Scientist: The target is the ribosomal silencing factor RsfS from a Bacillota bacterium. Where does our 83-residue minibinder sit on it?

Target sequence: MFMLKAVKLAGEAAEEKKAADIKILDISSRSSFTDYFILATGLNKIHTRAVADFVEETLAGQGVLPFSKGGYQEGEWILLDYLDFVVHIFTPEARDYYQLERLWHQD

Starting binder: SLSEEEEKALKAIIKREAEELLKIVQALSEELSAEGDKVLKKLREAGASKETVEKIDGLYSHPAGPLMFMEALLKRIIYKASQ

Backbone model:
């Protein structure tokens, strides 16, 4: 599966699971770490886990598996690392506190 | 350009160093979590307000996000150095 198709599918999965403030950021010109960030907001820690589960399940159905995962147990900020893109799922409080998109957008 | 042998040696060094840093990051994450739990327990036992407990919980939980991100970065460095 082409990386960009997987990125779009991840965003669609998050939207289908009712995540808010979904943004896809192309950071390929500013980072050798990854090419895309996908940001999403869940209502609370339970919802962030549900969004992460559905994104992971949806991508797995297309043979796309994460390289690593972090933050699932805590649920405030869940990270799914797919190497070429990274999915970030926050509670509203974590989204506001970290403001990850501003750090990468303002370069 | 580097020979194949030189590239392997460099990758082995990078991998070893990243693995050591990963252990440090993981240990810090565990210590932060453990200390946070201990402090919150003491606050609740002392009758601290829900607002105070939540504020202090935030102080201990907010550094966990950046540590999680550093862990992901180090795992990726190890992966690339292992190829």
């Amino acid at each position: 599966m082409f990386m960009l198709k997987a990125v779009k599918l991840a965003g669609e999965a998050a939207e289908e699971k009712k995540a808010a403030d979904i943004k896809i950021l192309d950071i390929s010109s500013r980072s050798s770490f990854t090419d895309y960030f996908i940001l999403a907001t869940g209502l609370n820690k339970i919802h962030t886990r549900a969004v992460a589960d559905f994104v992971e399940e949806t991508l797995a159905g297309q043979g796309v598996l994460p390289f690593s995962k972090g933050g699932y147990q805590e649920g405030e900020w869940i990270l799914l690392d797919y190497l070429d893109f990274v999915v970030h799922i926050f509670t509203p409080e974590a989204r506001d506190y970290y403001q990850l998109e501003r750090l990468w957008h303002q370069d | 350009s580097l020979s194949e042998e030189e590239e392997k040696a460099l990758k082995a060094i990078i991998k070893r160093e990243a693995e050591e840093l990963l252990k440090i990051v993981q240990a810090l994450s565990e210590e932060l979590s453990a200390e946070g739990d201990k402090v919150l327990k003491k606050l609740r036992e002392a009758g601290a307000s829900k607002e105070t407990v939540e504020k202090i919980d935030g102080l201990y939980s907010h550094p966990a996000g950046p540590l999680m991100f550093m862990e992901a970065l180090l795992k990726r460095i190890i992966y690339k150095a292992s190829q």

Colleague: Its second helix lies across target strands bearing F67, W77, L79 and D81, reaching loop residues F33 and L83 and helical residues Y97 and Y98. All structures and outcomes here are computed predictions, not measurements.

Scientist: The first round is M68L/R76F. Binder M68 rests on target G70, W77 and L79, while R76 forms a salt bridge with target D81 and hydrogen-bonds to the backbone of F33 and L83. What happens?

Colleague: The pair comes out behind in the prediction, with no reliable placement on the target. Phenylalanine cannot make arginine's polar bonds, and leucine has less reach than methionine, so either could be responsible.

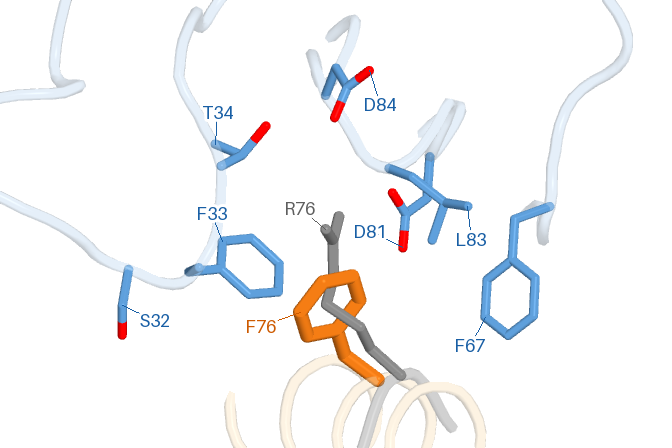
R76F overlaid on the earlier pose near target F33, D81 and L83, with the old side chain gray, the new one orange and target residues blue. These views use one predicted model apiece and draw its polar contacts as dashes; the discussion ignores those that don't recur across predictions.

Scientist: What about F69Q? That binder ring sits among target F33, W77, L79 and H88.

Colleague: It is a large predicted loss, and the binding mode becomes uncertain. A polar amide is probably a poor replacement for a ring in such hydrophobic surroundings.

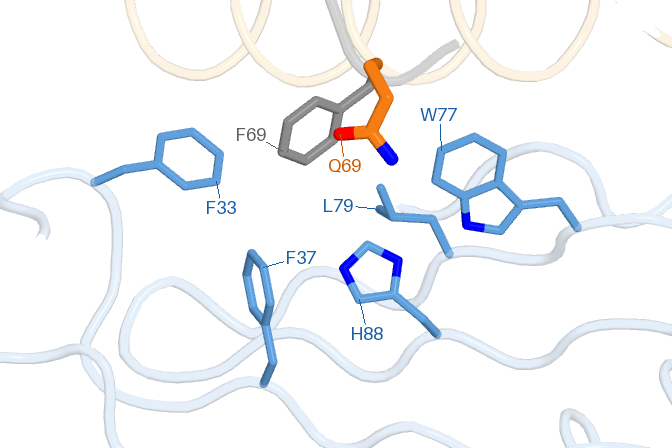
F69Q among target F33, W77, L79 and H88.

Scientist: And H62K/G65D? Binder H62 leans on target Y97 and has a backbone hydrogen bond to Y98, while G65 just grazes W77 and Y98.

Colleague: The calculation disfavors it and settles on no clear pose. Losing the histidine ring may matter, as may pushing a carboxylate between target aromatics.

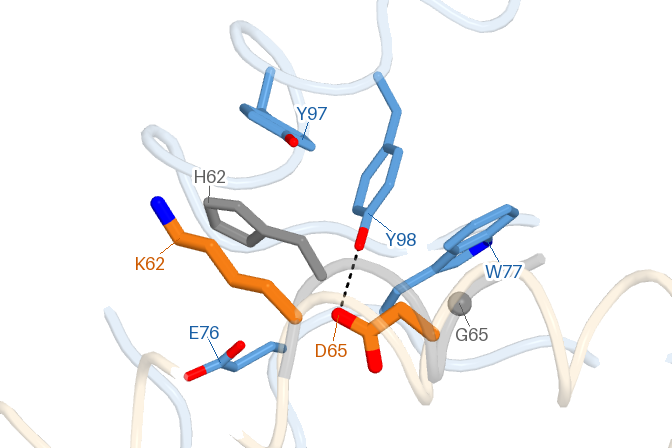
H62K/G65D beside target W77, Y97 and Y98.

Scientist: How does R76N fare, replacing the arginine that engages target F33, D81 and L83?

Colleague: It comes out ahead in the prediction and becomes the best design so far. Asparagine still touches F33 and L83, and hydrogen-bonds to D81 and the L83 backbone. Elsewhere, binder H62 gains a hydrogen bond to Y97, P66 meets W77, and K80 bonds to the F33 backbone. The shorter side chain may let the helix settle differently.

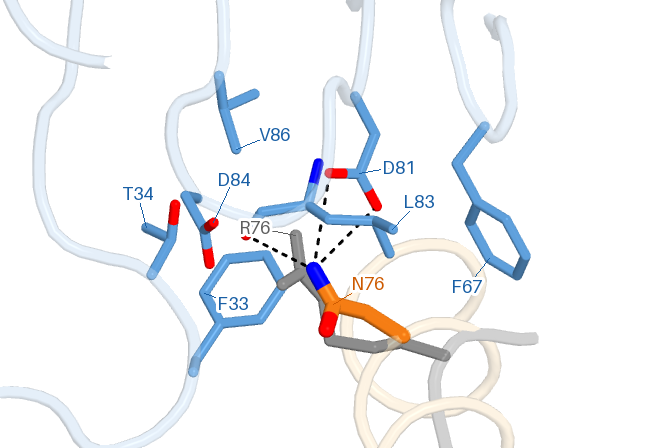
R76N near target F33, D81 and L83.

Scientist: On that design, what does A72Y do? The alanine touches target L79.

Colleague: It is predicted to stabilize the complex and is kept. Tyrosine spans target L79, D81 and V86, and binder K80 gains a bond to the S32 backbone. The wider coverage apparently outweighs losing the recent H62 and P66 gains and binder F69's contact with F33.

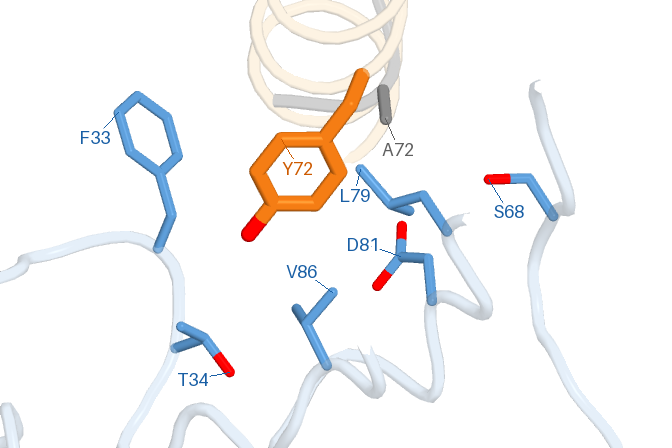
A72Y against target L79, D81 and V86.

Scientist: Next is M68W/K75Y. Binder M68 covers target G70, W77 and L79, while K75 only brushes F67, S68 and K69.

Colleague: This underperforms badly in silico, leaving no dependable pose. Tryptophan may be too bulky where flexible methionine fits, though the tyrosine could also contribute.

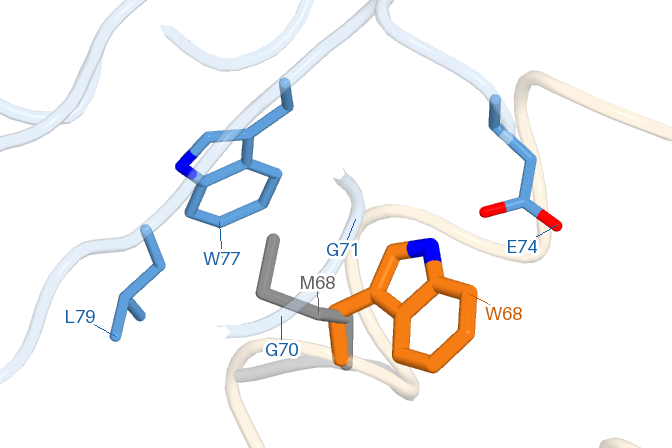
M68W near target G70, W77 and L79.

Scientist: What of G65I/Y72W? Binder G65 skims target W77 and Y98, and Y72 lies over L79, D81 and V86.

Colleague: The prediction puts it far behind and cannot place the binder reliably. Both substitutions add bulk, so crowding at either position is plausible.

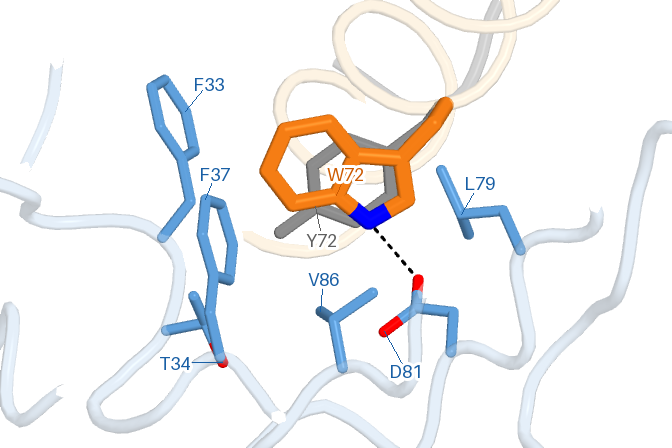
Y72W beside target L79, D81 and V86.

Scientist: And S33M/P66K? Binder S33, on the first helix, scarcely reaches target E74, and P66 rests against Y98.

Colleague: That is a predicted gain, and both are carried forward. Methionine lies against E74, lysine only grazes Y97 and Y98, and binder S61 picks up a hydrogen bond to target E76. The added packing may help, or removing proline may relax the helix, but their shares cannot be separated.

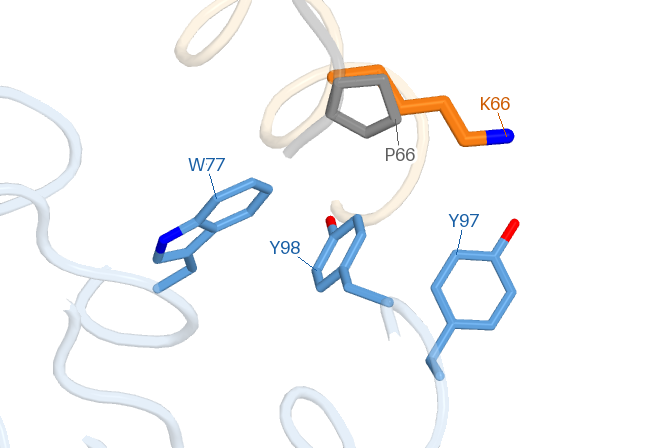
P66K near target W77, Y97 and Y98.

Scientist: What happens with H62K/G65L? Binder H62 still contacts target Y97 and Y98, with G65 lightly touching W77 and Y98.

Colleague: It is strongly disfavored by the calculation, with no trustworthy pose. Leucine may not fit beside those rings. Since H62K again comes with a change at G65, its own effect is unknown.

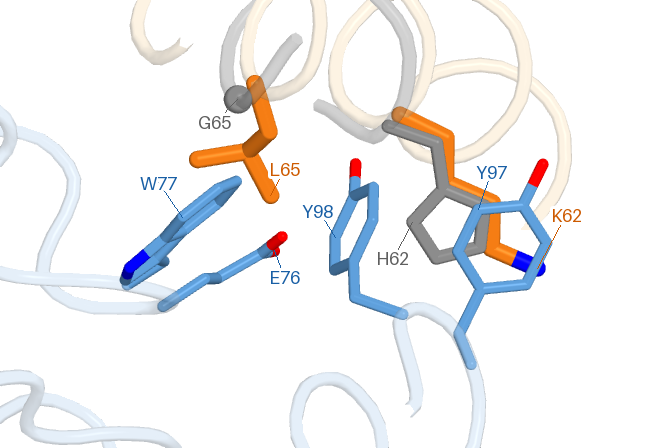
H62K/G65L alongside target W77, Y97 and Y98.

Scientist: How about F69L? At this stage the binder's ring contacts target W77 and L79.

Colleague: A large predicted loss follows. Leucine keeps W77 but loses L79. Taken with F69Q, this suggests that the position needs the ring's size and flat shape as well as its hydrophobicity.

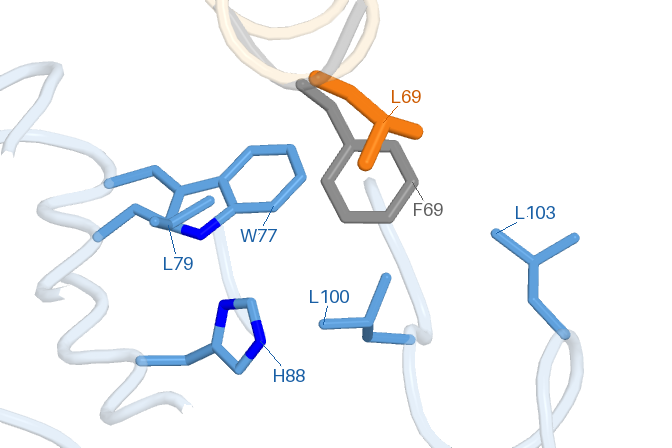
F69L near target W77, L79 and H88.

Scientist: Then Y72E/K80S? Binder Y72 covers target L79, D81 and V86, and K80 hydrogen-bonds to the S32 backbone.

Colleague: The pair is predicted to destabilize the complex severely, and its placement is unresolved. Glutamate would give up aromatic packing and bring negative charge near D81, while serine may be too short to reach S32.

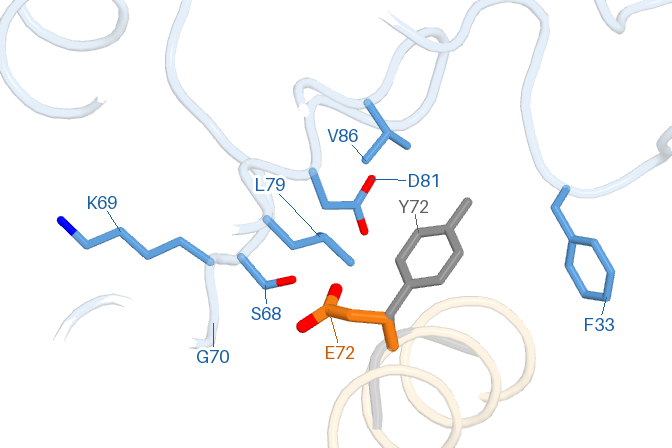
Y72E overlaid on the earlier pose near target L79, D81 and V86.

Scientist: What does G65I do alone, given the glycine's faint contact with target W77 and Y98?

Colleague: It falls far behind in the prediction, without a clear binding mode. This substitution is therefore damaging even without Y72W. Every variant that replaces G65 loses, which suggests that glycine lets the helix approach the target closely.

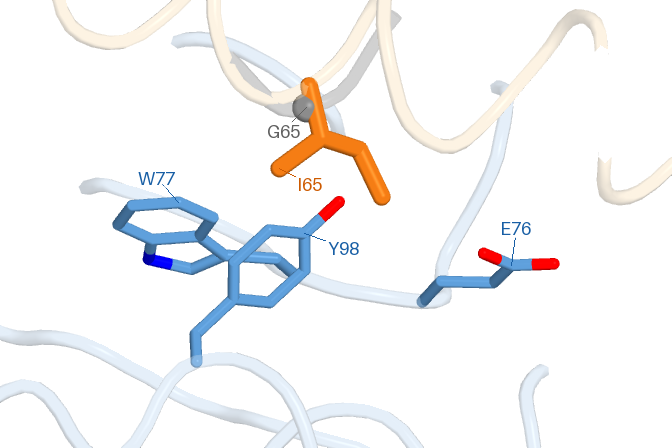
G65I beside target E76, W77 and Y98.

Scientist: And M68Y/K75W? Binder M68 sits on target G70, W77 and L79, and K75 skirts F67 and S68.

Colleague: The calculation strongly disfavors it and yields no reliable arrangement. As with M68W/K75Y, rigid rings may fit poorly against these strands, though neither pair shows which position is responsible.

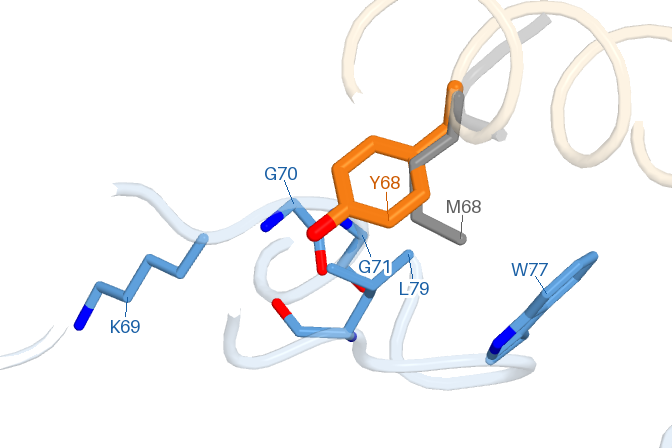
M68Y overlaid on the earlier pose near target G70, W77 and L79.

Scientist: What about L73K/K75Q? Binder L73 nestles against target F33, while K75 has only marginal contact with F67 and S68.

Colleague: In silico it underperforms by a wide margin, and the pose is uncertain. Lysine would put a charge at a hydrophobic contact, but losing K75 may matter too.

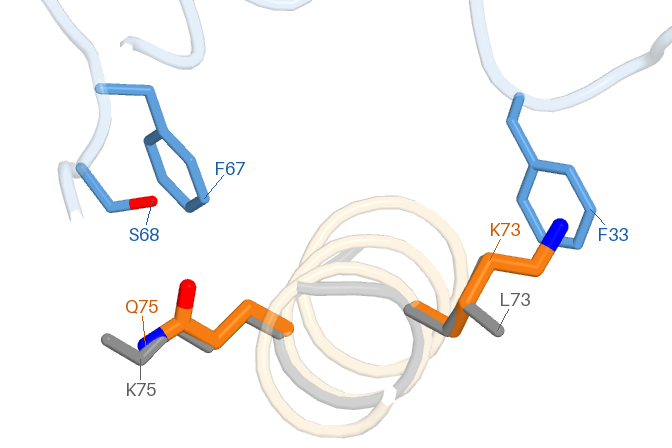
L73K/K75Q overlaid on the earlier pose near target F33, F67 and S68.

Scientist: And K75E alone, at that same light contact with target F67 and S68?

Colleague: The predicted loss is large, with no well-defined pose. The lysine's sparse contacts do not explain it. Charge reversal might be unfavorable on a target face carrying several acidic residues, or might disturb the binder itself.

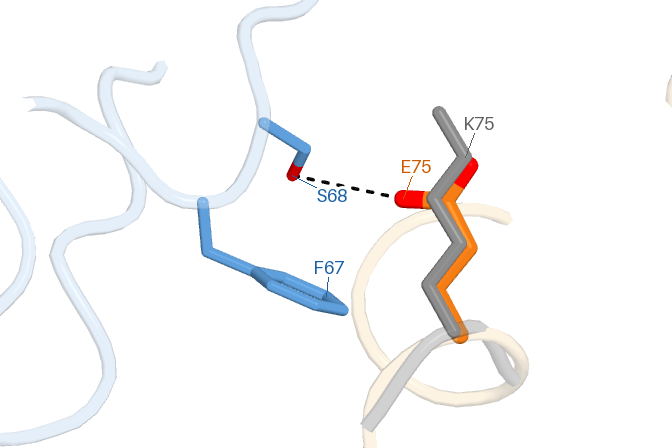
K75E next to target F67 and S68.

Scientist: Next is S61A/K80L. Binder S61 hydrogen-bonds to target E76 and has a backbone bond to Y98, while K80 bonds to the S32 backbone.

Colleague: It comes out behind in the prediction. Alanine retains the Y98 bond but loses E76, and leucine trades the S32 bond for contact with target F33. That packing apparently fails to repay the lost polar interactions.

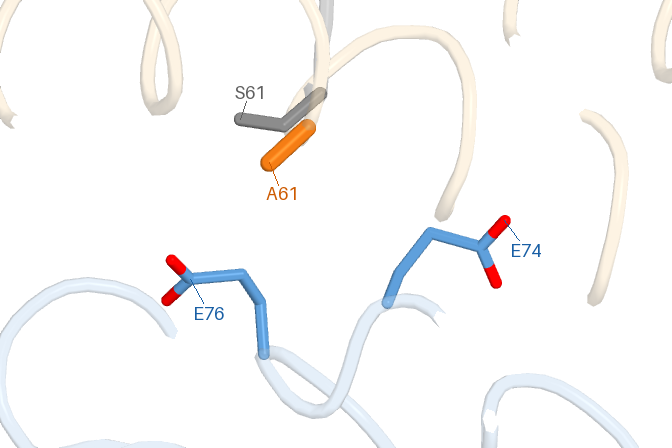
S61A near target E74 and E76.

Scientist: How does D57E fare? The binder's aspartate forms a salt bridge with target K45.

Colleague: The prediction is essentially unchanged, so the best design so far keeps D57. Glutamate preserves the bridge and lies near the like-charged target E76, so its extra length seems to offer little.

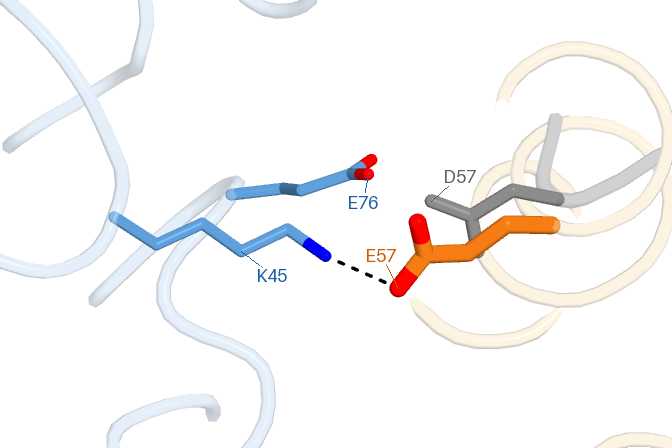
D57E with target K45 and E76.

Scientist: What about G58K/N76R? Binder G58 has no consistent target contact, and N76 now hydrogen-bonds to D81.

Colleague: The pair is favored by the calculation and is kept. K58 forms salt bridges with target E76 and E93. The restored arginine bridges to D81, bonds to the F33 and L83 backbone, and lies against F33, F67 and L83. Binder H62 gains a hydrogen bond to E93 and K66 settles against Y97, while K80 loses its S32 bond. Charge pairing plausibly helps, but asparagine beats arginine in an earlier round, so the reversal's own value is unclear.

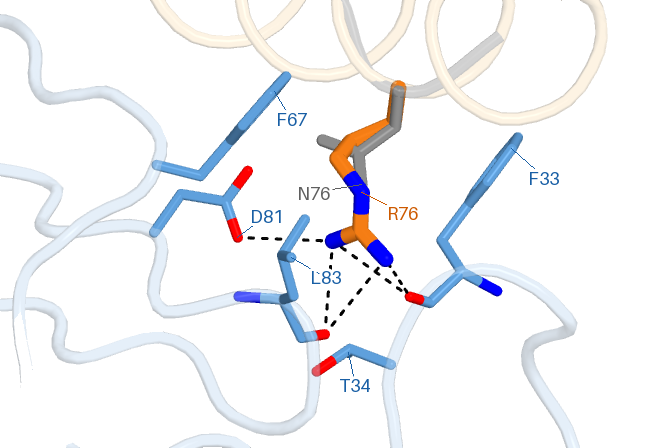
N76R among target F33, F67, D81 and L83.

Scientist: Which design is best overall?

Colleague: The one carrying S33M/G58K/P66K/A72Y, with position 76 back at its original arginine. It comes out far ahead of the start in the prediction, with a confidently modelled interface.

Final sequence: SLSEEEEKALKAIIKREAEELLKIVQALSEELMAEGDKVLKKLREAGASKETVEKIDKLYSHPAGKLMFMEYLLKRIIYKASQ

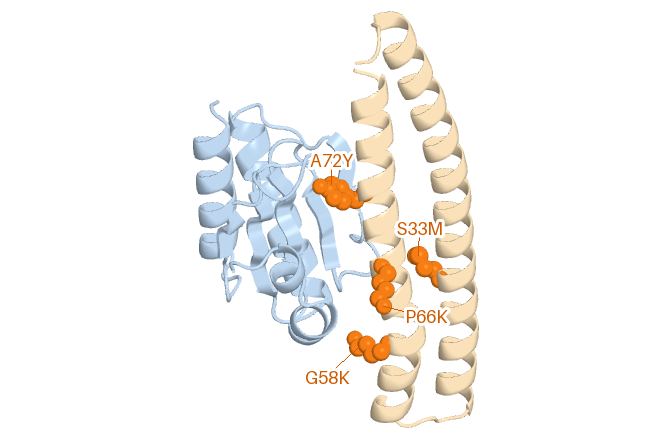
The final complex, with the target pale blue, the binder pale orange and side chains that differ from the start as orange spheres.

Scientist: So what does this target want from a binder?

Colleague: The predictions favor a helix with a closely fitted hydrophobic face. The clearest evidence is for phenylalanine at binder position 69 over target W77 and L79, tyrosine at 72 across L79, D81 and V86, and glycine at 65, where space seems tight. Binder M68 lies on G70, W77 and L79, while L73 and I77 cover F33, and Y79 meets F67 and L83, though none of these is changed alone.

Around that face, the predictions favor polar partners. Binder position 76 suits asparagine or arginine, both able to bond to target D81 and the nearby backbone. Binder K58, S61 and H62 engage the acidic E76 and E93 region, and D57 pairs with K45, where glutamate does about as well. Binder M33 and K66 add contacts with E74 and Y97, but are supported only as a pair.

The calculations argue against replacing G65, exchanging F69 for leucine or glutamine, and making K75 acidic. Paired substitutions also caution against aromatics at 68 and 75, charges at 72 or 73, and stripping the hydrogen bonds of S61 and K80. As G65 and K75 show, a residue with little target contact is not necessarily free to change.